# Substitutions in a minibinder against a Fis family regulator

The target was a Fis family transcriptional regulator from Paraburkholderia: MALDAGKCDPNMACQIQINQLPDMPNKKNSRSMRRPTAGSHAKSLFLPMPRNEAADLALRARIALERLRNGEADRPLINLVSQVVIIAGFITRAGHGKLDIGEIECVERGLGEVLAEADSSGVWNVPDSLIEGLTTVINEYDRQLCVTRMEIVVRASDHLGKLVNLAAQDTRTDDSHLQVAR

The starting binder had 72 residues: DLFDDDEIFFALMSSAAARVDKKTPHYKEQKRLLKEFAKIMQKPEKDEADKEKAREIKKEFQEVVKEAEKEQ

Predicted complex (target, then binder):
Amino acid sequence: MALDAGKCDPNMACQIQINQLPDMPNKKNSRSMRRPTAGSHAKSLFLPMPRNEAADLALRARIALERLRNGEADRPLINLVSQVVIIAGFITRAGHGKLDIGEIECVERGLGEVLAEADSSGVWNVPDSLIEGLTTVINEYDRQLCVTRMEIVVRASDHLGKLVNLAAQDTRTDDSHLQVAR
Amino acid sequence: DLFDDDEIFFALMSSAAARVDKKTPHYKEQKRLLKEFAKIMQKPEKDEADKEKAREIKKEFQEVVKEAEKEQ
Repeated sequence: MALDAGKCDPNMACQIQINQLPDMPNKKNSRSMRRPTAGSHAKSLFLPMPRNEAADLALRARIALERLRNGEADRPLINLVSQVVIIAGFITRAGHGKLDIGEIECVERGLGEVLAEADSSGVWNVPDSLIEGLTTVINEYDRQLCVTRMEIVVRASDHLGKLVNLAAQDTRTDDSHLQVAR
Repeated sequence: DLFDDDEIFFALMSSAAARVDKKTPHYKEQKRLLKEFAKIMQKPEKDEADKEKAREIKKEFQEVVKEAEKEQ
């Protein structure tokens, strides 16, 4: 079934920023932080992100996927699509997904294998079945960005960022469970 | 390069561990490997022993994931 409502309207005043999570390796800004300060572009955490932002993020993921299909796999591309898949998985587990979570988990396992093999051998092998799975998850990611309220997307991105910034830990990372209190 | 591949691998490890029954030996092994990997990631400078340990952890984790899948 075609999803007319799932397409973001390109006529919206869109150019928030192109420094969203699935950025290319030489992004000129955005240290992968989500929009924690919610500037004027994130008017409410209870609404989805602006359609132009969702379309931009989805386009970046699809461009990365196309490069993978062309045999151009490298560290930045695999890292980018891995972040997309992790975010989509979090959003799905939070109840905002239409894809079977097992399909996303299968893609996560495949990405883990690619990363582990590349670390051992220097070779970035991406099987065709993983490409197909990535396509399916990226289509779901695209849909999620258009309909999932920003609060959930921010939480998914925050969790990913905390995992990847372990060296910059503050006091709340030592088995602290103060998250509810604040 | 928003995140390096160690950071992404750790996130994938965390996701995989969250899916495993907490009472299985696979869960305990995955959590142990997560803690060891996190300690290496937190070091501001990593020597050759740290790099070798990280590579060993990645391989061992991959094997634990494969074993868990076979028992499904």

Binder helix 1 lay against a hydrophobic patch that included target Ile86, Leu111, Leu115 and Leu163. Helix 3 faced charged target residues, notably Arg109, Glu113 and Asp119. All structures and binding changes here were computed, and none was checked by experiment.

Each step modified the parent sequence, meaning the best design up to that point. Residues belong to the binder unless marked as the target's.

## 1. L12D+A38L

Introducing L12D+A38L was predicted to lower binding sharply. Leu12 had nestled against target Ile86, Glu108 and Leu111, while Ala38 in helix 2 made no steady contact. The variant had no reliable binding pose. Burying a carboxylate beside target Glu108 was the likelier cause, although the substitutions were not separated.

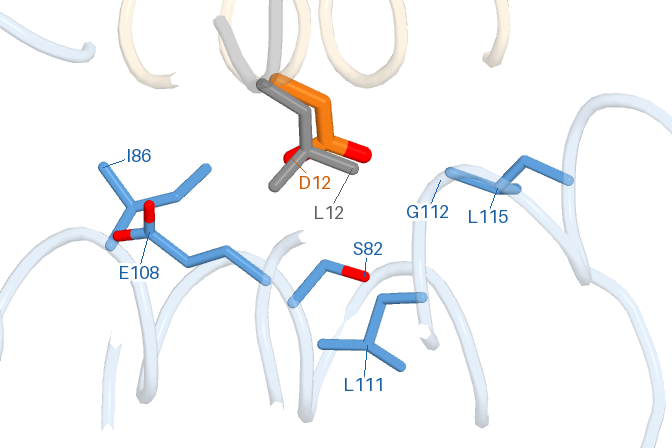
L12D overlaid on the parent pose near target Ile86, Glu108 and Leu111, with the old side chain gray, the new one orange and target residues blue. The close-ups each come from a single predicted structure, whose polar contacts are dashed; a bond that most other predictions lack is treated as absent in the text.

## 2. E7I+A11L

Once E7I+A11L was introduced, the design became a weaker binder in the prediction. In helix 1, Glu7 had touched target Val164, and Ala11 target Leu163. The new placement was uncertain. Leucine may have been too bulky for the alanine's space, or losing the glutamate may have mattered.

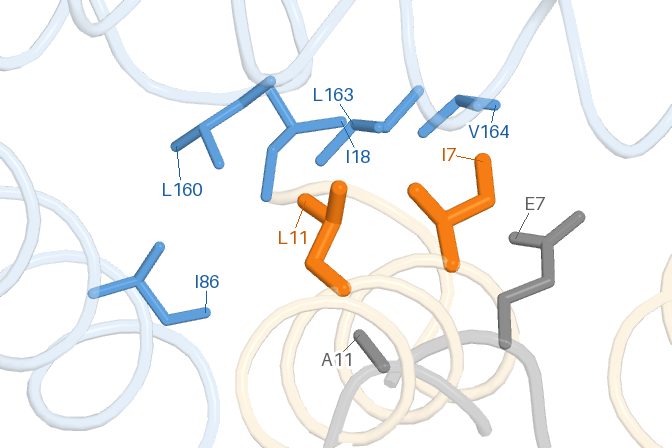
E7I+A11L near target Leu160, Leu163 and Val164.

## 3. F3I+Q62H

Incorporating F3I+Q62H reduced the computed affinity. Phe3, in the N-terminal loop, had rested on target Gln83, Leu160 and Val164, with a backbone hydrogen bond to target Asn79. Gln62 in helix 3 had met target Glu113. No dependable pose emerged, and neither substitution could be singled out.

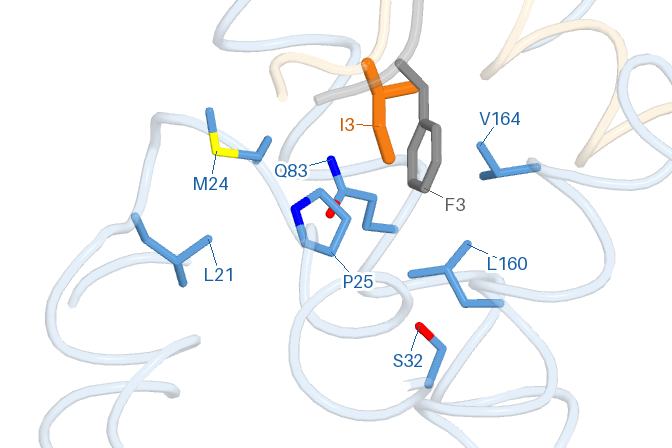
F3I near target Gln83, Leu160 and Val164.

## 4. K58L

For K58L, predicted affinity went down. Lys58 in helix 3 had formed a salt bridge with target Asp119, and the variant could not be placed with confidence. Leucine cannot pair with a carboxylate, so the lost charge was the probable cause.

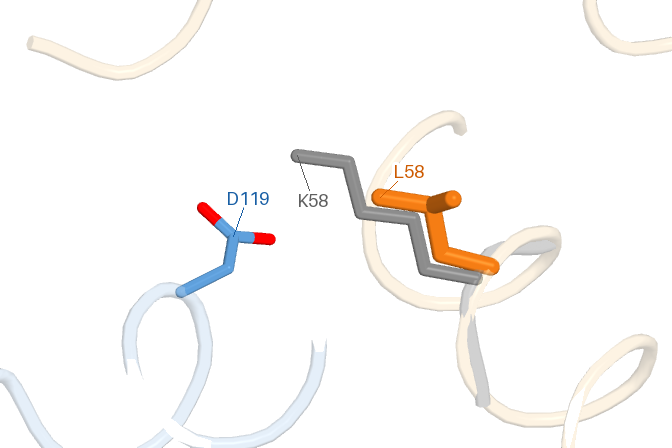
K58L overlaid on the parent pose beside target Asp119.

## 5. R55E+K59I

Introducing R55E+K59I was expected to lower binding. In helix 3, Arg55 had lain against target Asp119, while Lys59 only grazed target Ser120. The variant's pose was unresolved. Repulsion between Glu55 and the target aspartate was plausible, though the pair also removed two positive charges.

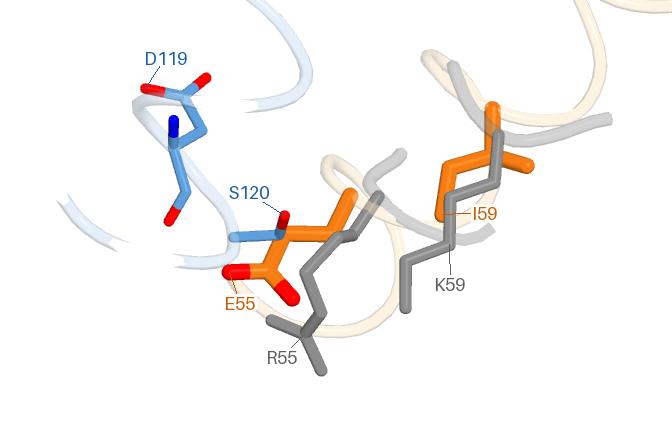
R55E+K59I near target Asp119 and Ser120.

## 6. D5P

With D5P in place, the modelled binder became weaker. Asp5 had made a salt bridge with target Arg75, and no trustworthy pose remained after the change. Proline lacks both the charge and a backbone NH, so it may have cost the ion pair and altered the start of helix 1.

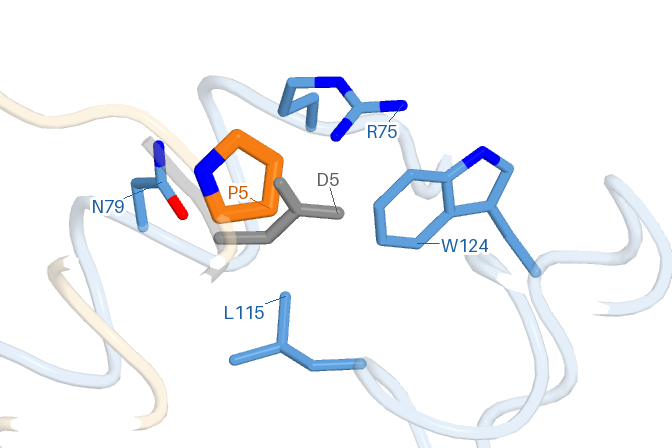
D5P near target Arg75, Asn79 and Leu115.

## 7. F3Q

Incorporating F3Q left predicted affinity about the same. Gln3 kept none of the phenylalanine's steady contacts, the pose shifted, and Phe10 came away from target Leu163. The contacts did not explain why these losses were tolerated. The parent sequence was retained.

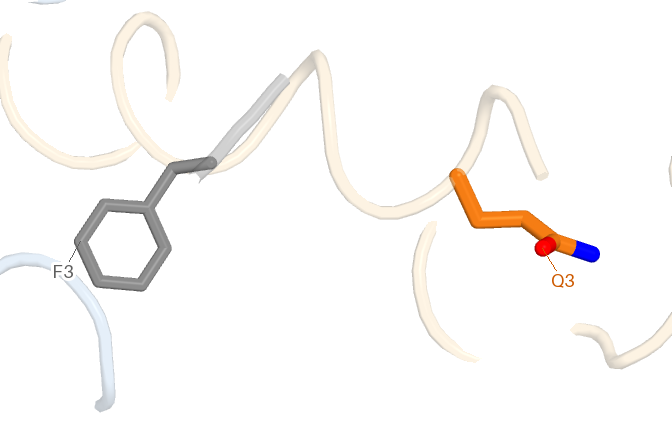
F3Q with the parent overlaid on the new pose and no target residue close enough to draw.

## 8. I8S

For I8S, computed affinity fell. Ile8 in helix 1 had fitted against target Asn79, Gln83 and Leu115, whereas the serine variant had no well-defined pose. A small polar side chain probably could not fill the space of the branched hydrocarbon.

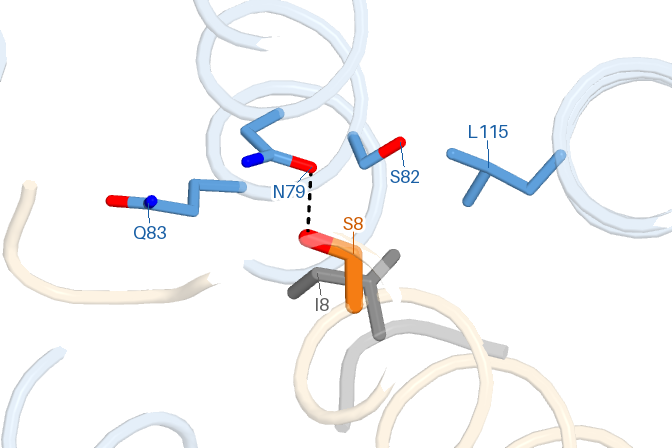
I8S near target Asn79, Gln83 and Leu115.

## 9. L2Q

Introducing L2Q was predicted to raise binding greatly. Leu2, in the N-terminal loop, had only brushed target Gln83, and Gln2 made no steady contact, so direct contacts did not account for the gain. A polar residue may simply have suited an exposed position. This variant became the parent sequence.

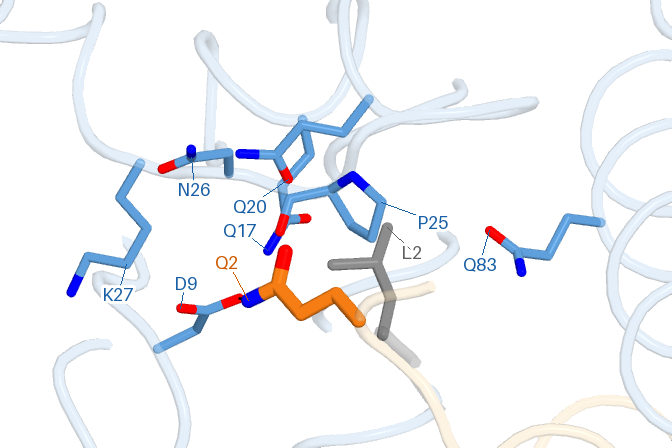
L2Q near target Gln20, Pro25 and Gln83.

## 10. D1N

Once D1N was introduced, the modelled binder was neither appreciably tighter nor weaker. Asp1 had skimmed target Gln83, and Asn1 lay just as loosely by target Ile16 and Asn19. The charge on this terminal side chain seemed to matter little, and the substitution was not kept.

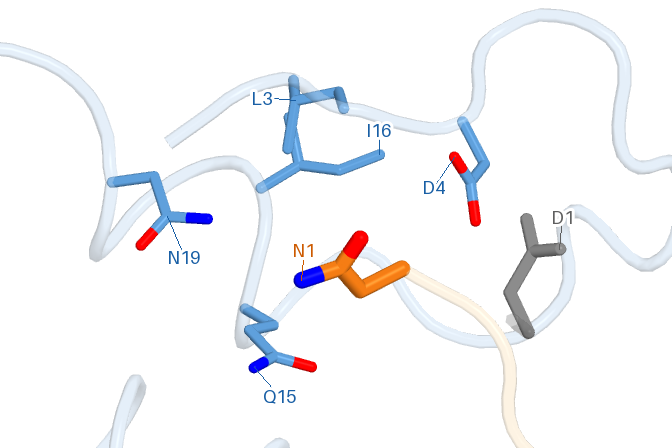
D1N near target Ile16 and Asn19, with the parent overlaid on the new pose.

## 11. Q2Y+F3W

Incorporating Q2Y+F3W strongly reduced predicted affinity. Gln2 had had no steady partner, while Phe3 had leaned on target Leu160 and Val164. The variant lacked a reliable pose. Two large aromatics may have crowded the loop, or tyrosine may have undone the benefit of Gln2.

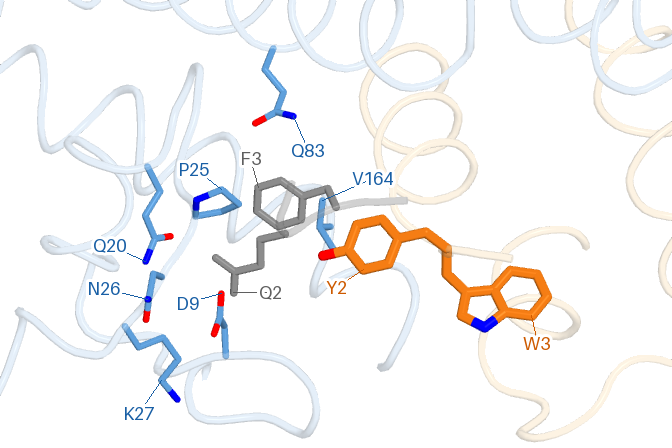
Q2Y+F3W overlaid on the parent pose near target Gln83 and Val164.

## 12. R55K

For R55K, predicted affinity dropped. Lysine kept the positive charge and still touched target Asp119, and Lys39 gained a contact with target Thr171. Close approaches between like charges also disappeared at Asp6 and Arg19. The contacts therefore offered no clear explanation, though arginine's broad guanidinium group may have suited the aspartate better.

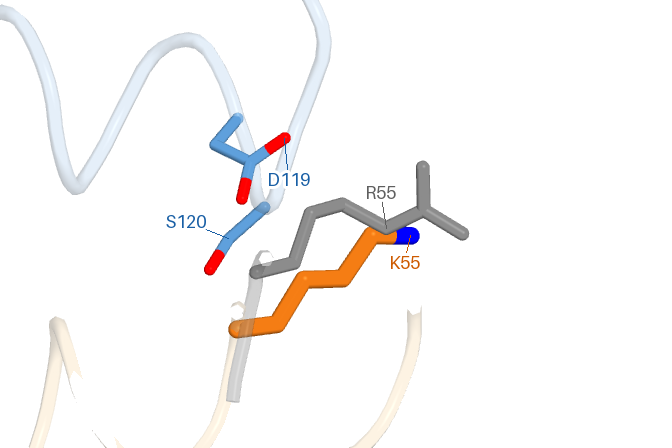
R55K beside target Asp119 and Ser120.

## 13. F9Y+L12D

Introducing F9Y+L12D lowered computed binding severely. Phe9 in helix 1 had covered target Gly112 and Leu115, next to the patch held by Leu12, and the variant's placement was uncertain. Both variants containing L12D had now suffered large losses, which pointed to the aspartate without clearing the tyrosine.

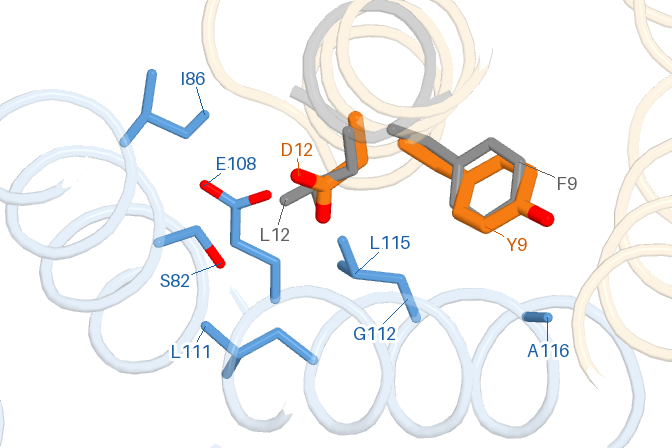
F9Y+L12D overlaid on the parent pose near target Glu108, Leu111, Gly112 and Leu115.

## 14. F3Q

Once F3Q was introduced into the parent sequence carrying Gln2, the predicted binder became weaker. The ring's contacts with target Leu160 and Val164 vanished, and glutamine made no steady replacements. The same substitution had been neutral in step 7, suggesting that the value of Phe3 depended on the surrounding sequence.

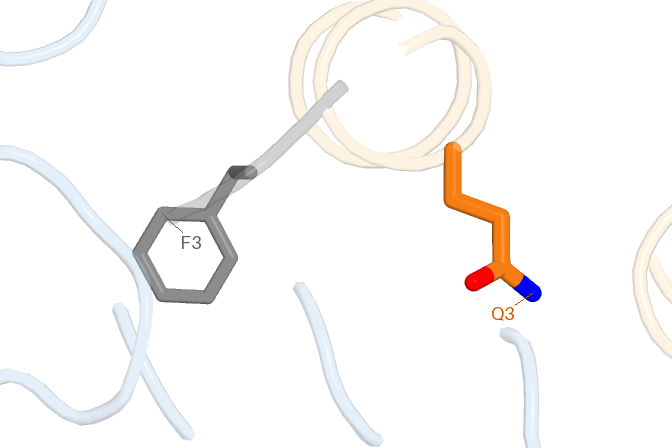
F3Q with the Gln2 parent overlaid on the new pose and no target residue near enough to show.

## 15. R55E

Incorporating R55E alone greatly reduced expected affinity. Arg55 had rested on target Asp119, and with glutamate there was no convincing pose. This isolated the charge reversal from step 5 and supported the inference that two neighboring carboxylates repelled each other.

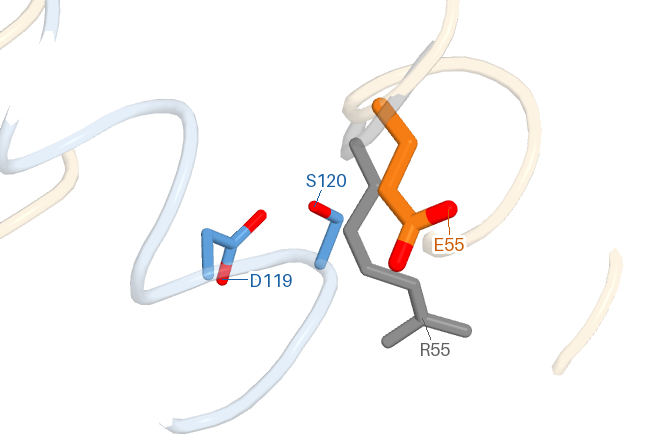
R55E beside target Asp119 and Ser120.

## 16. R55H

For R55H, modelled affinity declined. Histidine touched target Asp119 and hydrogen-bonded to it, but the pose shifted and Phe10 lost target Leu163. A shorter, mostly neutral side chain apparently could not stand in for arginine, which outperformed lysine, glutamate and histidine alike.

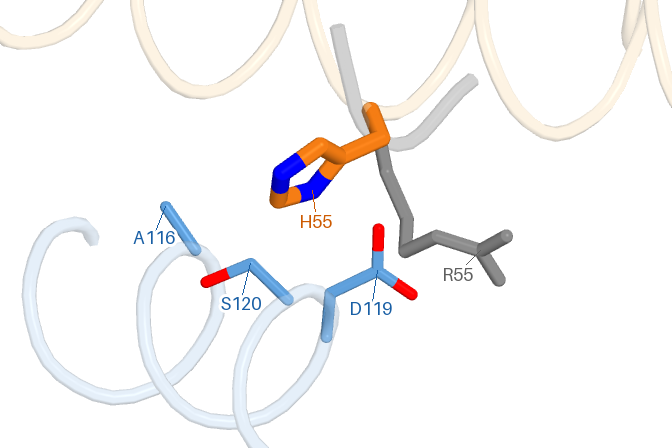
R55H near target Ala116, Asp119 and Ser120.

## 17. S14T+Q62M

Introducing S14T+Q62M was predicted to raise binding greatly. Ser14 in helix 1 had scarcely reached target Leu163 and Leu178, whereas Thr14, with its extra methyl group, packed against that Leu163. Met62 kept the glutamine's contacts with target Gly112 and Glu113 while offering a less polar surface.

Elsewhere, Asp5 gained contact with target Leu115, Leu12 with target Ser82, and Met13 with target Arg109. Phe10 lost target Leu166, while Arg19 moved away from the like charge of target Arg93 and stopped packing against target Glu105. Better nonpolar packing was a plausible reason for the gain, but neither substitution could be credited alone. Both were kept.

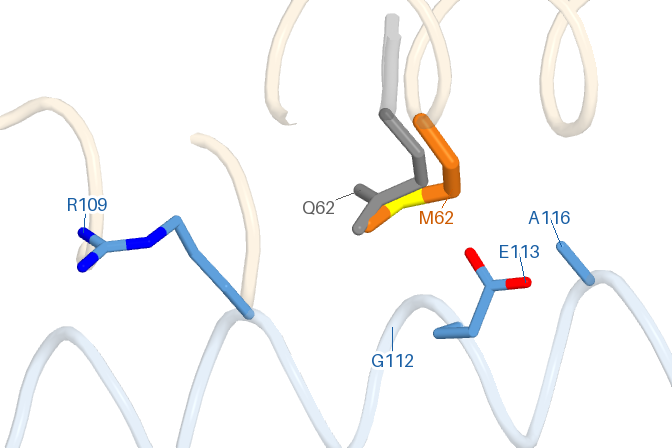
Q62M near target Arg109, Gly112, Glu113 and Ala116.

## The resulting design and the target's preferences

The best design carried L2Q+S14T+Q62M and was predicted, with a confident interface, to bind far better than the start: DQFDDDEIFFALMTSAAARVDKKTPHYKEQKRLLKEFAKIMQKPEKDEADKEKAREIKKEFMEVVKEAEKEQ

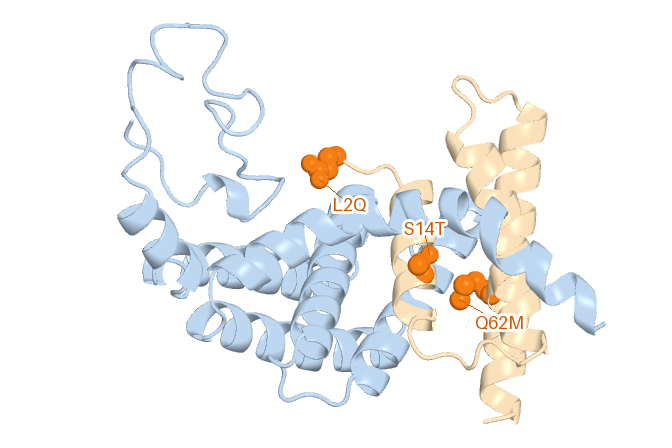
The final complex, with the target pale blue, the binder pale orange and the side chains of L2Q+S14T+Q62M as orange spheres.

The predictions favored a hydrophobic face on helix 1. Ile8, Phe9 and Leu12 covered the patch around target Ile86, Leu111 and Leu115, while Phe10, Ala11 and Thr14 met target Leu163. In the preceding loop, they favored polar Gln2 beside aromatic Phe3, and on helix 3, Met62 when introduced together with Thr14.

Complementary charges surrounded this core. Asp5 paired with target Arg75, Arg55 and Lys58 with target Asp119, and arginine was the preferred residue at 55. Salt bridges from Arg19, Lys66 and Glu69 to target Glu105, Glu113 and Arg109, respectively, were also modelled but never probed.

The predictions argued against serine at 8, proline at 5, leucine at 58 and especially an acid at 55. On the less direct evidence of paired substitutions, they also disfavored an acid at 12 and added bulk at 2, 3 or 11.